# Side-chain changes in a minibinder against prephenate dehydrogenase

The starting design is a three-helix minibinder of 69 residues, modelled against a mostly helical surface of prephenate dehydrogenase from Oceanospirillales. All structures and binding effects described here are computed, not measured.

Target sequence: MSSTLNIPEIQAKLTLSLKDIYPLALNADEQLEVLQKEEKGKFSAIFQPDSGFSASANRFLPYLIELNDEIQSLPIMEQENQKVKIQGILKKIKMMHEVLAKFHSIKDETLH

Starting design: SEENMSPAGRKEYQEVRAFDRAGEQLRAAGLGLTPTEALVEALERVLKHDPDDEELQSGLRLYRRRAAQ

Binder helix 2 forms the center of the interface. Its P35 and T36 sit by target D20, while L39, L43 and V46 cover a nonpolar patch around target L90 and I93. Helix 1 lays V16 against target Y22 and L61, and F19 against target L18. Binder D50 and D53 form salt bridges with target K83 and K91, and helix 3 runs past target K94 and H97.

Each step changes the incumbent, meaning the best binder design so far, and is compared with it.

## Step 1: P35→Y

Binder P35, at the start of helix 2, rests against target L16, S17, K19 and D20. With tyrosine, predicted binding is far weaker, and the starting design is retained. The variant cannot be placed reliably on the target. A large aromatic ring may fit poorly here in this pose.

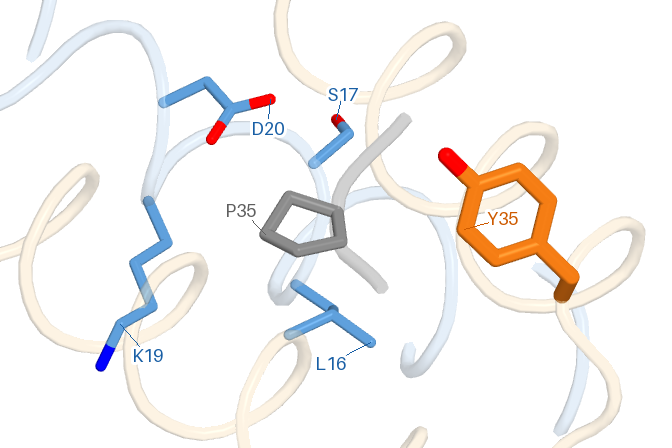
P35→Y laid onto the earlier pose beside target L16, S17, K19 and D20, with the old side chain gray, the new one orange and target residues blue. Throughout, dashed lines are the polar contacts of just the one model drawn; the text counts only contacts that most of the models share.

## Step 2: R27→P + E41→R

Binder R27 has no lasting target contact, whereas E41 forms a salt bridge with target K13. The pair is strongly disfavored by the calculation and is dropped. No dependable pose emerges. Proline could distort helix 1, and arginine could repel target K13, but the effects are not separated.

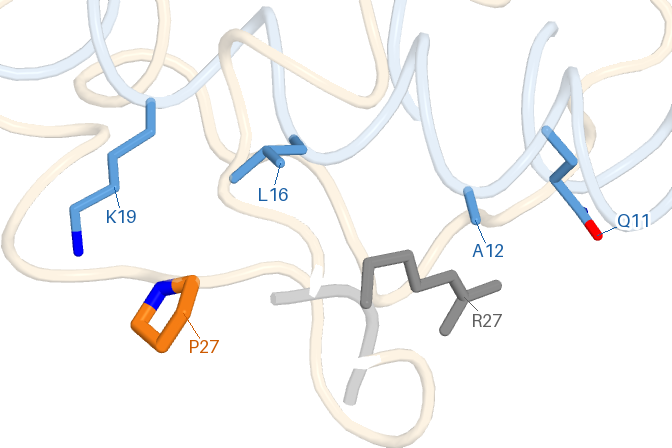
R27→P laid onto the earlier pose, near target Q11, A12, L16 and K19.

## Step 3: F19→I

In helix 1, binder F19 touches target L18 and N68. Isoleucine is predicted to stabilize the complex greatly, and this variant becomes the incumbent. I19 keeps both partners and adds target L64 and I65, while binder T36 gains a backbone hydrogen bond to target D20. The smaller, branched side chain probably settles into this largely aliphatic patch better than a rigid ring.

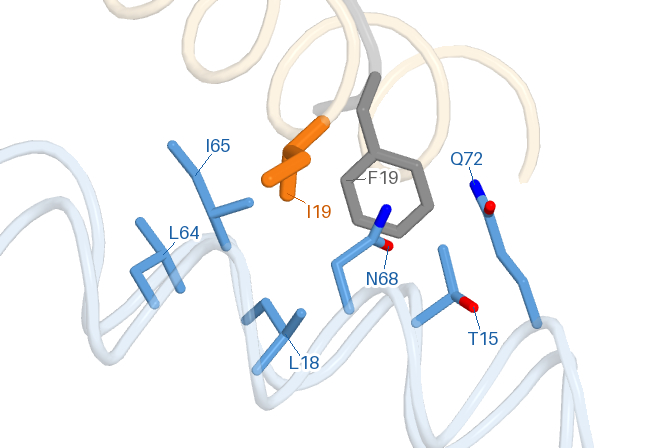
F19→I among target T15, L18, L64, I65, N68 and Q72.

## Step 4: T36→F + S58→Y

Binder T36 hydrogen-bonds to target D20 through both side chain and backbone, and S58 in helix 3 grazes target K94. By the model, the variant is much less likely to bind, so the incumbent stands. F36 lies against target D20 and H97 without those bonds, Y58 meets target K94, and binder R65 reaches target T110. Either ring may be an awkward neighbor for these charged side chains.

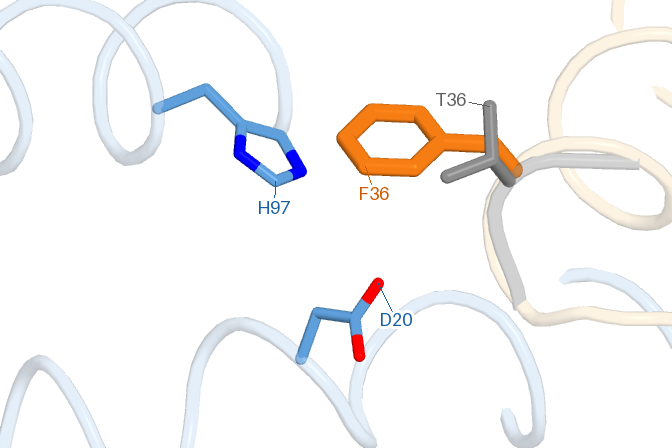
T36→F beside target D20 and H97.

## Step 5: P35→H + A42→Q

Both positions lie in binder helix 2, with P35 against target L16, S17, K19 and D20, and A42 against target L14. Predicted binding is much weaker, and neither change is kept. The model settles on no clear arrangement. Both replacements add bulk and polarity at close contacts, so either could be responsible.

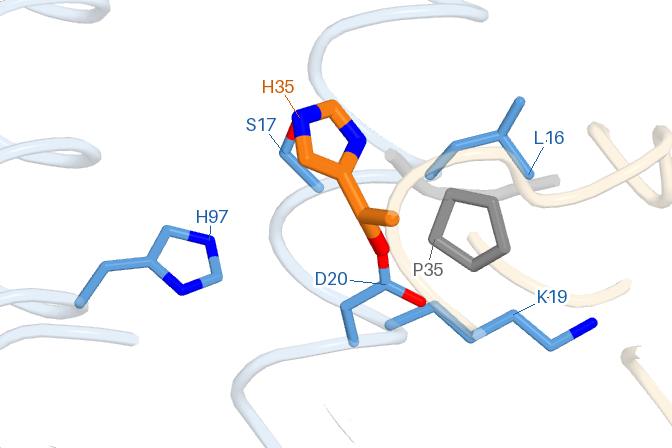
P35→H with target L16, S17, K19, D20 and H97.

## Step 6: E24→Y + P35→L

Binder E24 in helix 1 forms a salt bridge with target K19, which binder P35 also touches. Together the changes are predicted to destabilize the complex severely, and they are discarded. The pose is too uncertain to assign contacts. Crowding near target K19 is plausible, but cannot be traced to one side chain.

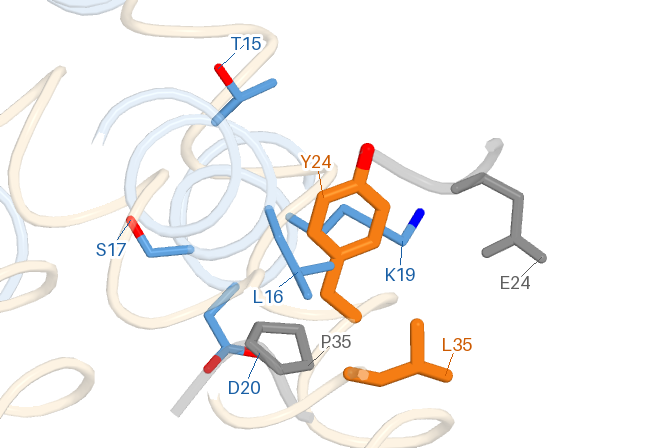
E24→Y + P35→L laid onto the earlier pose, with target T15, L16, S17, K19 and D20.

## Step 7: E12→Q + P35→D

Binder E12 pairs with target R59 and touches target L61, while P35 adjoins target D20. The calculation heavily disfavors the combination, leaving the incumbent in place. No trustworthy placement is found. Aspartate could repel target D20, and glutamine gives up the charge that attracted target R59.

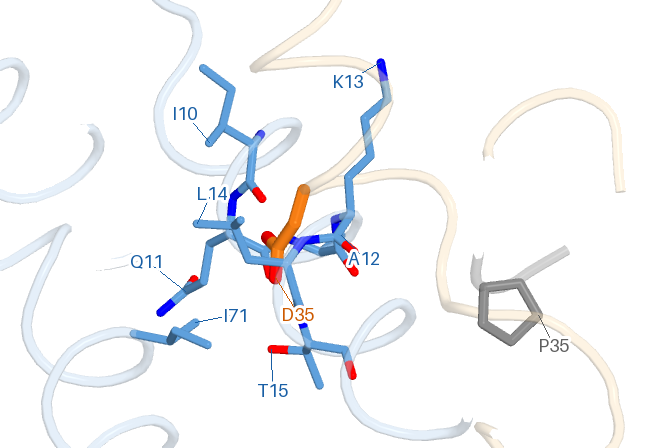
P35→D laid onto the earlier pose, with target I10 through T15 and I71 drawn.

## Step 8: P35→H

Histidine alone now replaces the binder proline that lies against target L16, S17, K19 and D20. The variant is far less likely to bind, by the model, and is not kept. It has no well-defined pose. Histidine is therefore enough to cause a large loss without A42→Q, perhaps because this incumbent depends on proline's compact shape or rigid backbone.

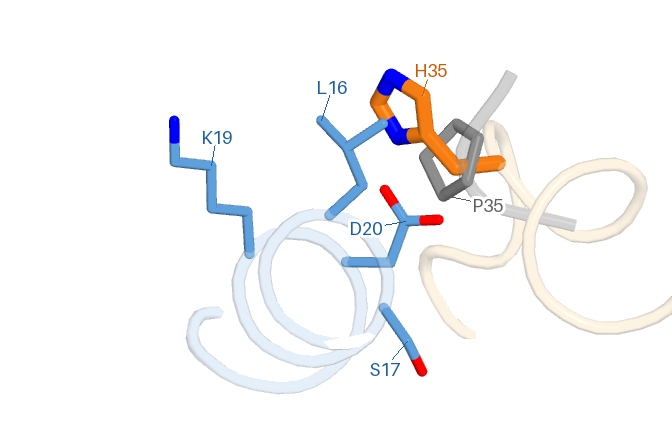
P35→H beside target L16, S17, K19 and D20.

## Step 9: E15→K + E24→G

In helix 1, binder E15 leans on target I65, and E24 pairs with target K19. Predicted binding is about the same, so the incumbent remains. Binder K15 still touches target I65, while G24 only brushes target K19. Unless the changes offset each other, neither that salt bridge nor the sign of the charge at position 15 seems important.

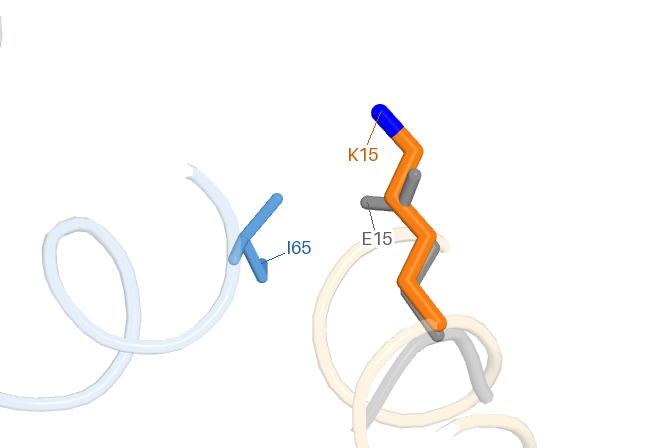
E15→K next to target I65.

## Step 10: L33→E + P35→A

Binder L33, in the loop before helix 2, rests on target K13, and P35 contacts target L16, S17, K19 and D20. The pair is predicted to destabilize the complex markedly and is set aside.

E33 forms a salt bridge with target K13 and touches L16, but A35 retains only target S17 and D20. Binder L31 and A42 lose their packing, T36 loses its backbone hydrogen bond, and R27 and E41 approach like charges on the target. This wider disturbance probably outweighs the new salt bridge.

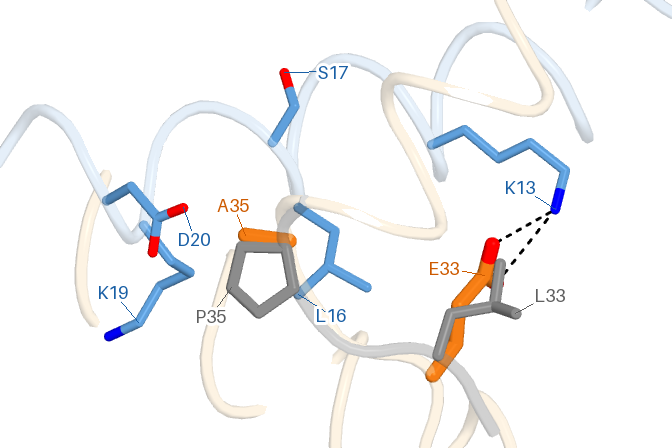
L33→E + P35→A with target K13, L16, S17, K19 and D20.

## Step 11: E24→Y

Binder E24, the salt-bridge partner of target K19, is changed by itself. Predicted binding is weaker, and glutamate stays. Y24 makes no persistent target contact, and binder T36 loses its backbone hydrogen bond to target D20. Since glycine was tolerated in step 9, the ring's bulk is a likelier cause than the missing charge alone.

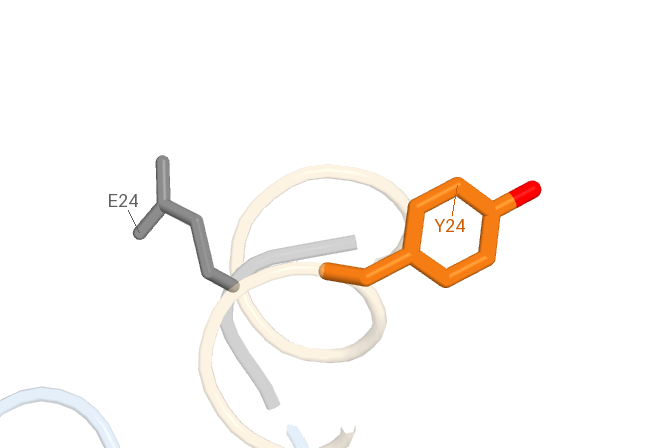
E24→Y with the old binder laid onto the new pose and no target residue close enough to draw.

## Step 12: E41→A

Binder E41 lies along target K13 and pairs with its charge. The calculation has no clear preference, and the incumbent is retained. A41 still touches target K13, but the salt bridge disappears, as does that between binder R45 and target E9. These ion pairs appear to contribute little, possibly because water competes for them.

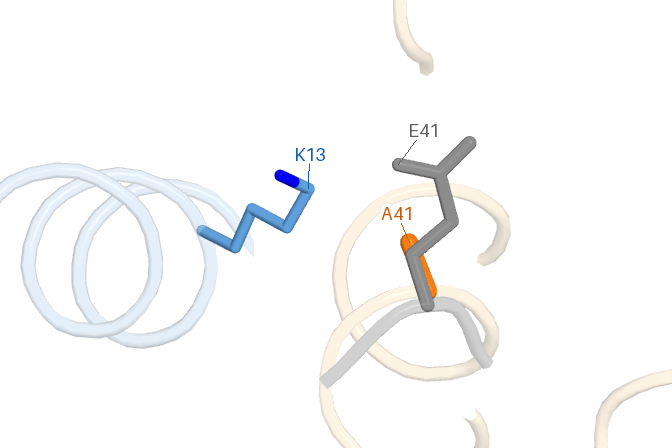
E41→A beside target K13.

## Step 13: E15→Q

Binder E15, which contacts target I65, is exchanged for its neutral amide. The predicted stability of the complex is essentially unchanged, and the change is not adopted. Q15 keeps the same contact, again suggesting that charge matters little against this nonpolar partner.

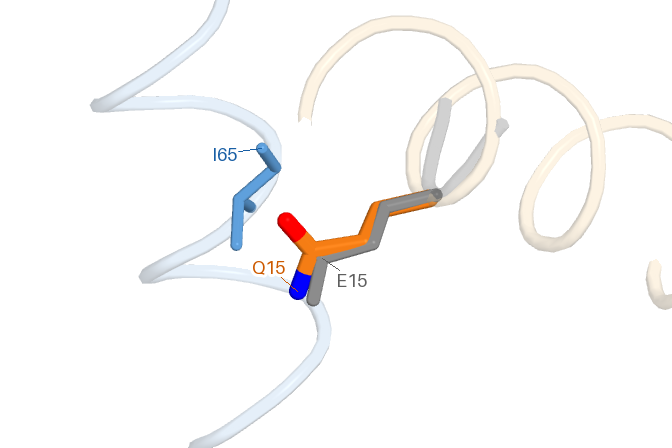
E15→Q beside target I65.

## Step 14: E15→L + K48→E

Binder E15 touches target I65, whereas K48, late in helix 2, has no regular target partner. Predicted binding is far stronger, and both changes join F19→I in the new incumbent.

The pose shifts, placing L15 against target Y22, L64 and N68. Binder K11 gains packing on target I65 and a salt bridge with D69, and binder E12 hydrogen-bonds to target Y22. In exchange, binder V16 leaves target L61 and I65, and I19 also leaves I65. E48 remains without a consistent contact. Burial of leucine in a largely nonpolar patch is the likelier explanation, although no variant isolates it from K48→E.

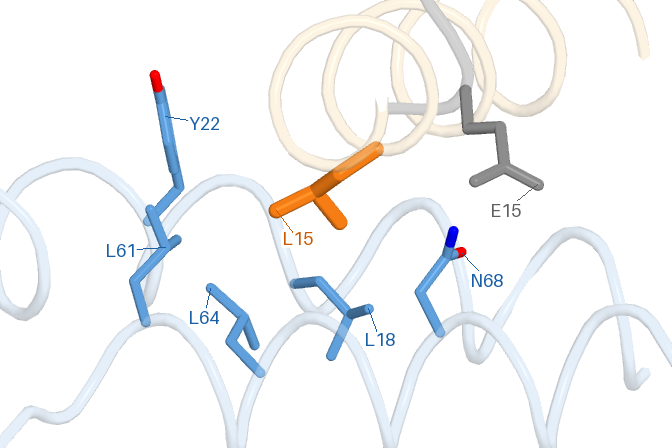
E15→L with the old binder laid onto the new pose, among target L18, Y22, L61, L64 and N68.

## Step 15: P35→H

In the shifted pose, binder P35 still meets target L16, S17, K19 and D20. The histidine variant is about as likely to bind, by the model, and proline is kept. H35 touches all of these except K19. Binder T36 loses its hydrogen bond to target D20, but A42 reaches target I10 and Y63 hydrogen-bonds to target H97. The contrast with step 8 suggests that the rearranged interface depends less on proline.

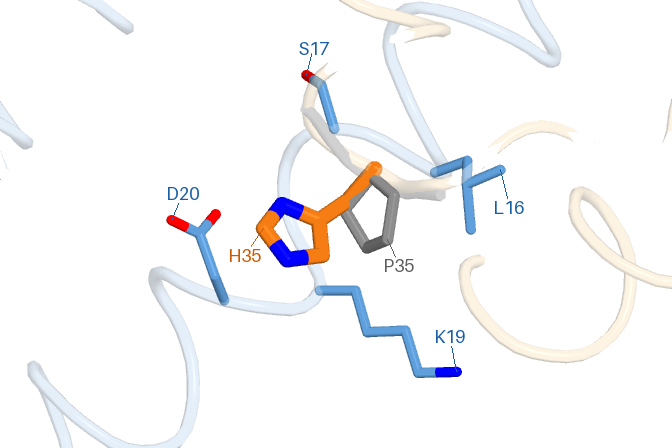
P35→H near target L16, S17, K19 and D20.

## Step 16: G59→Q

Binder G59 in helix 3 makes only glancing contact with target K94. Glutamine is neither favored nor disfavored by the calculation, so the incumbent holds. Q59 lies against target K94 and hydrogen-bonds to the backbone of target L90. These gains may be cancelled as binder P35 parts from target L16, and V46 from target I86 and Q87.

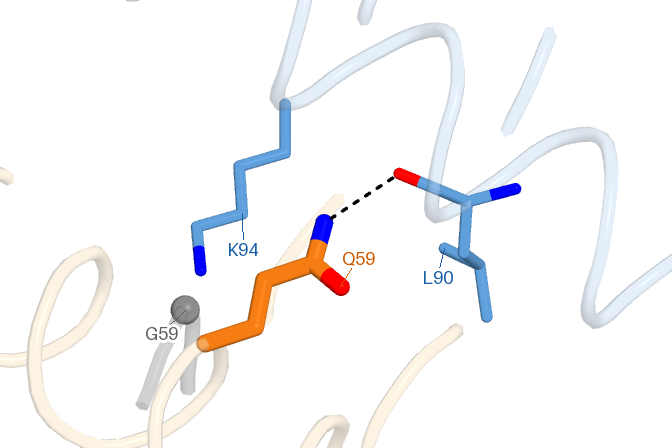
G59→Q with target L90 and K94.

## Step 17: P35→S

A small polar side chain replaces binder P35 against target L16, S17, K19 and D20. Predicted binding hardly moves, and the change is not carried forward. S35 hydrogen-bonds to the target backbone at L16, S17 and D20, which may compensate for reduced packing and for the lost bond between binder T36 and target D20.

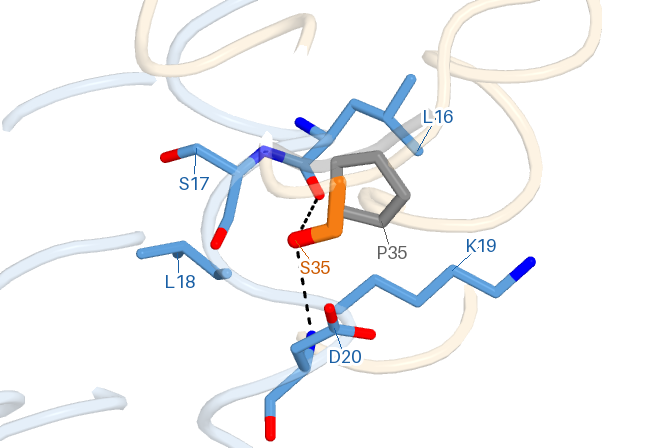
P35→S beside target L16 through D20.

## Step 18: K11→I + A22→R

Binder K11 touches target I65 and pairs with D69, while A22 nestles against target A12, T15 and L16. The changes are predicted to destabilize the complex greatly and are rejected.

I11 keeps target I65 but forfeits the salt bridge, and R22 loses target L16. Binder E12 separates from target L61, and L15 from target Y22, although T36 regains its backbone bond to target D20. The lost charge pair, arginine's bulk in a tight site, or both may unseat helix 1.

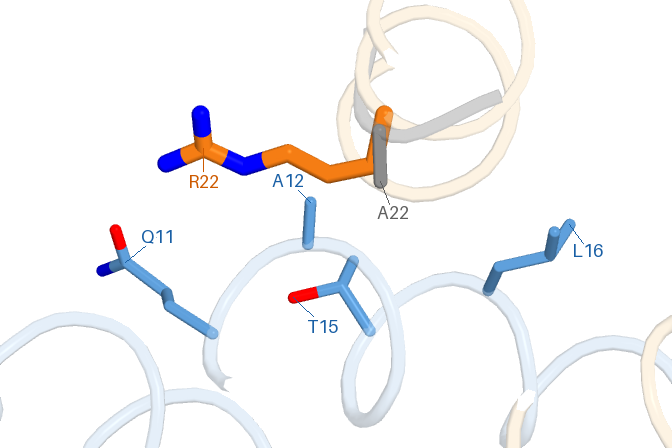
A22→R among target Q11, A12, T15 and L16.

## Step 19: Q25→E + G59→A

Binder Q25 skims target P8 and A12, and G59 just reaches target K94. The calculation rates the variant about level with the incumbent, which stays. E25 makes faint contact with target A12, and A59 rests on target K94. Both positions appear peripheral enough to accept modest changes.

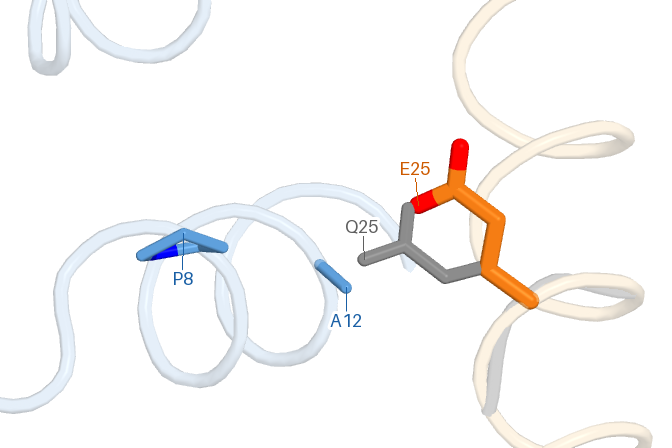
Q25→E near target P8 and A12.

## The final design and what the target favors

The best design overall is that of step 14, carrying E15→L + F19→I + K48→E. Its predicted binding is far stronger than that of the start, and its interface is modelled with confidence.

Final design: SEENMSPAGRKEYQLVRAIDRAGEQLRAAGLGLTPTEALVEALERVLEHDPDDEELQSGLRLYRRRAAQ

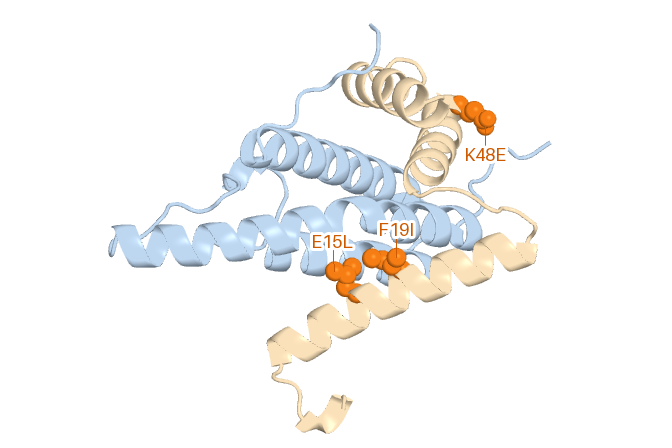
The whole final complex, with the target pale blue, the binder pale orange and the side chains that differ from the start as orange spheres.

The predictions favor aliphatic side chains on binder helix 1, facing the patch around target L18, Y22 and L64. Isoleucine at position 19 is supported directly, and leucine at 15 only together with K48→E. Binder L39, L43, V46 and L56 supply nonpolar packing around target L90, flanked by the salt bridges of D50 and D53, although none of these is varied. Charge appears dispensable at binder position 41, and probably at 24.

The calculations disfavor tyrosine at binder position 24. On the evidence of paired changes only, they also favor retaining binder K11, L33 and T36, keeping positions 22, 42 and 58 small, and avoiding proline at 27 and arginine at 41. Proline is the safest choice at binder position 35: every variant replacing it before the pose shifts is strongly disfavored, and histidine and serine afterward only match it in predicted binding.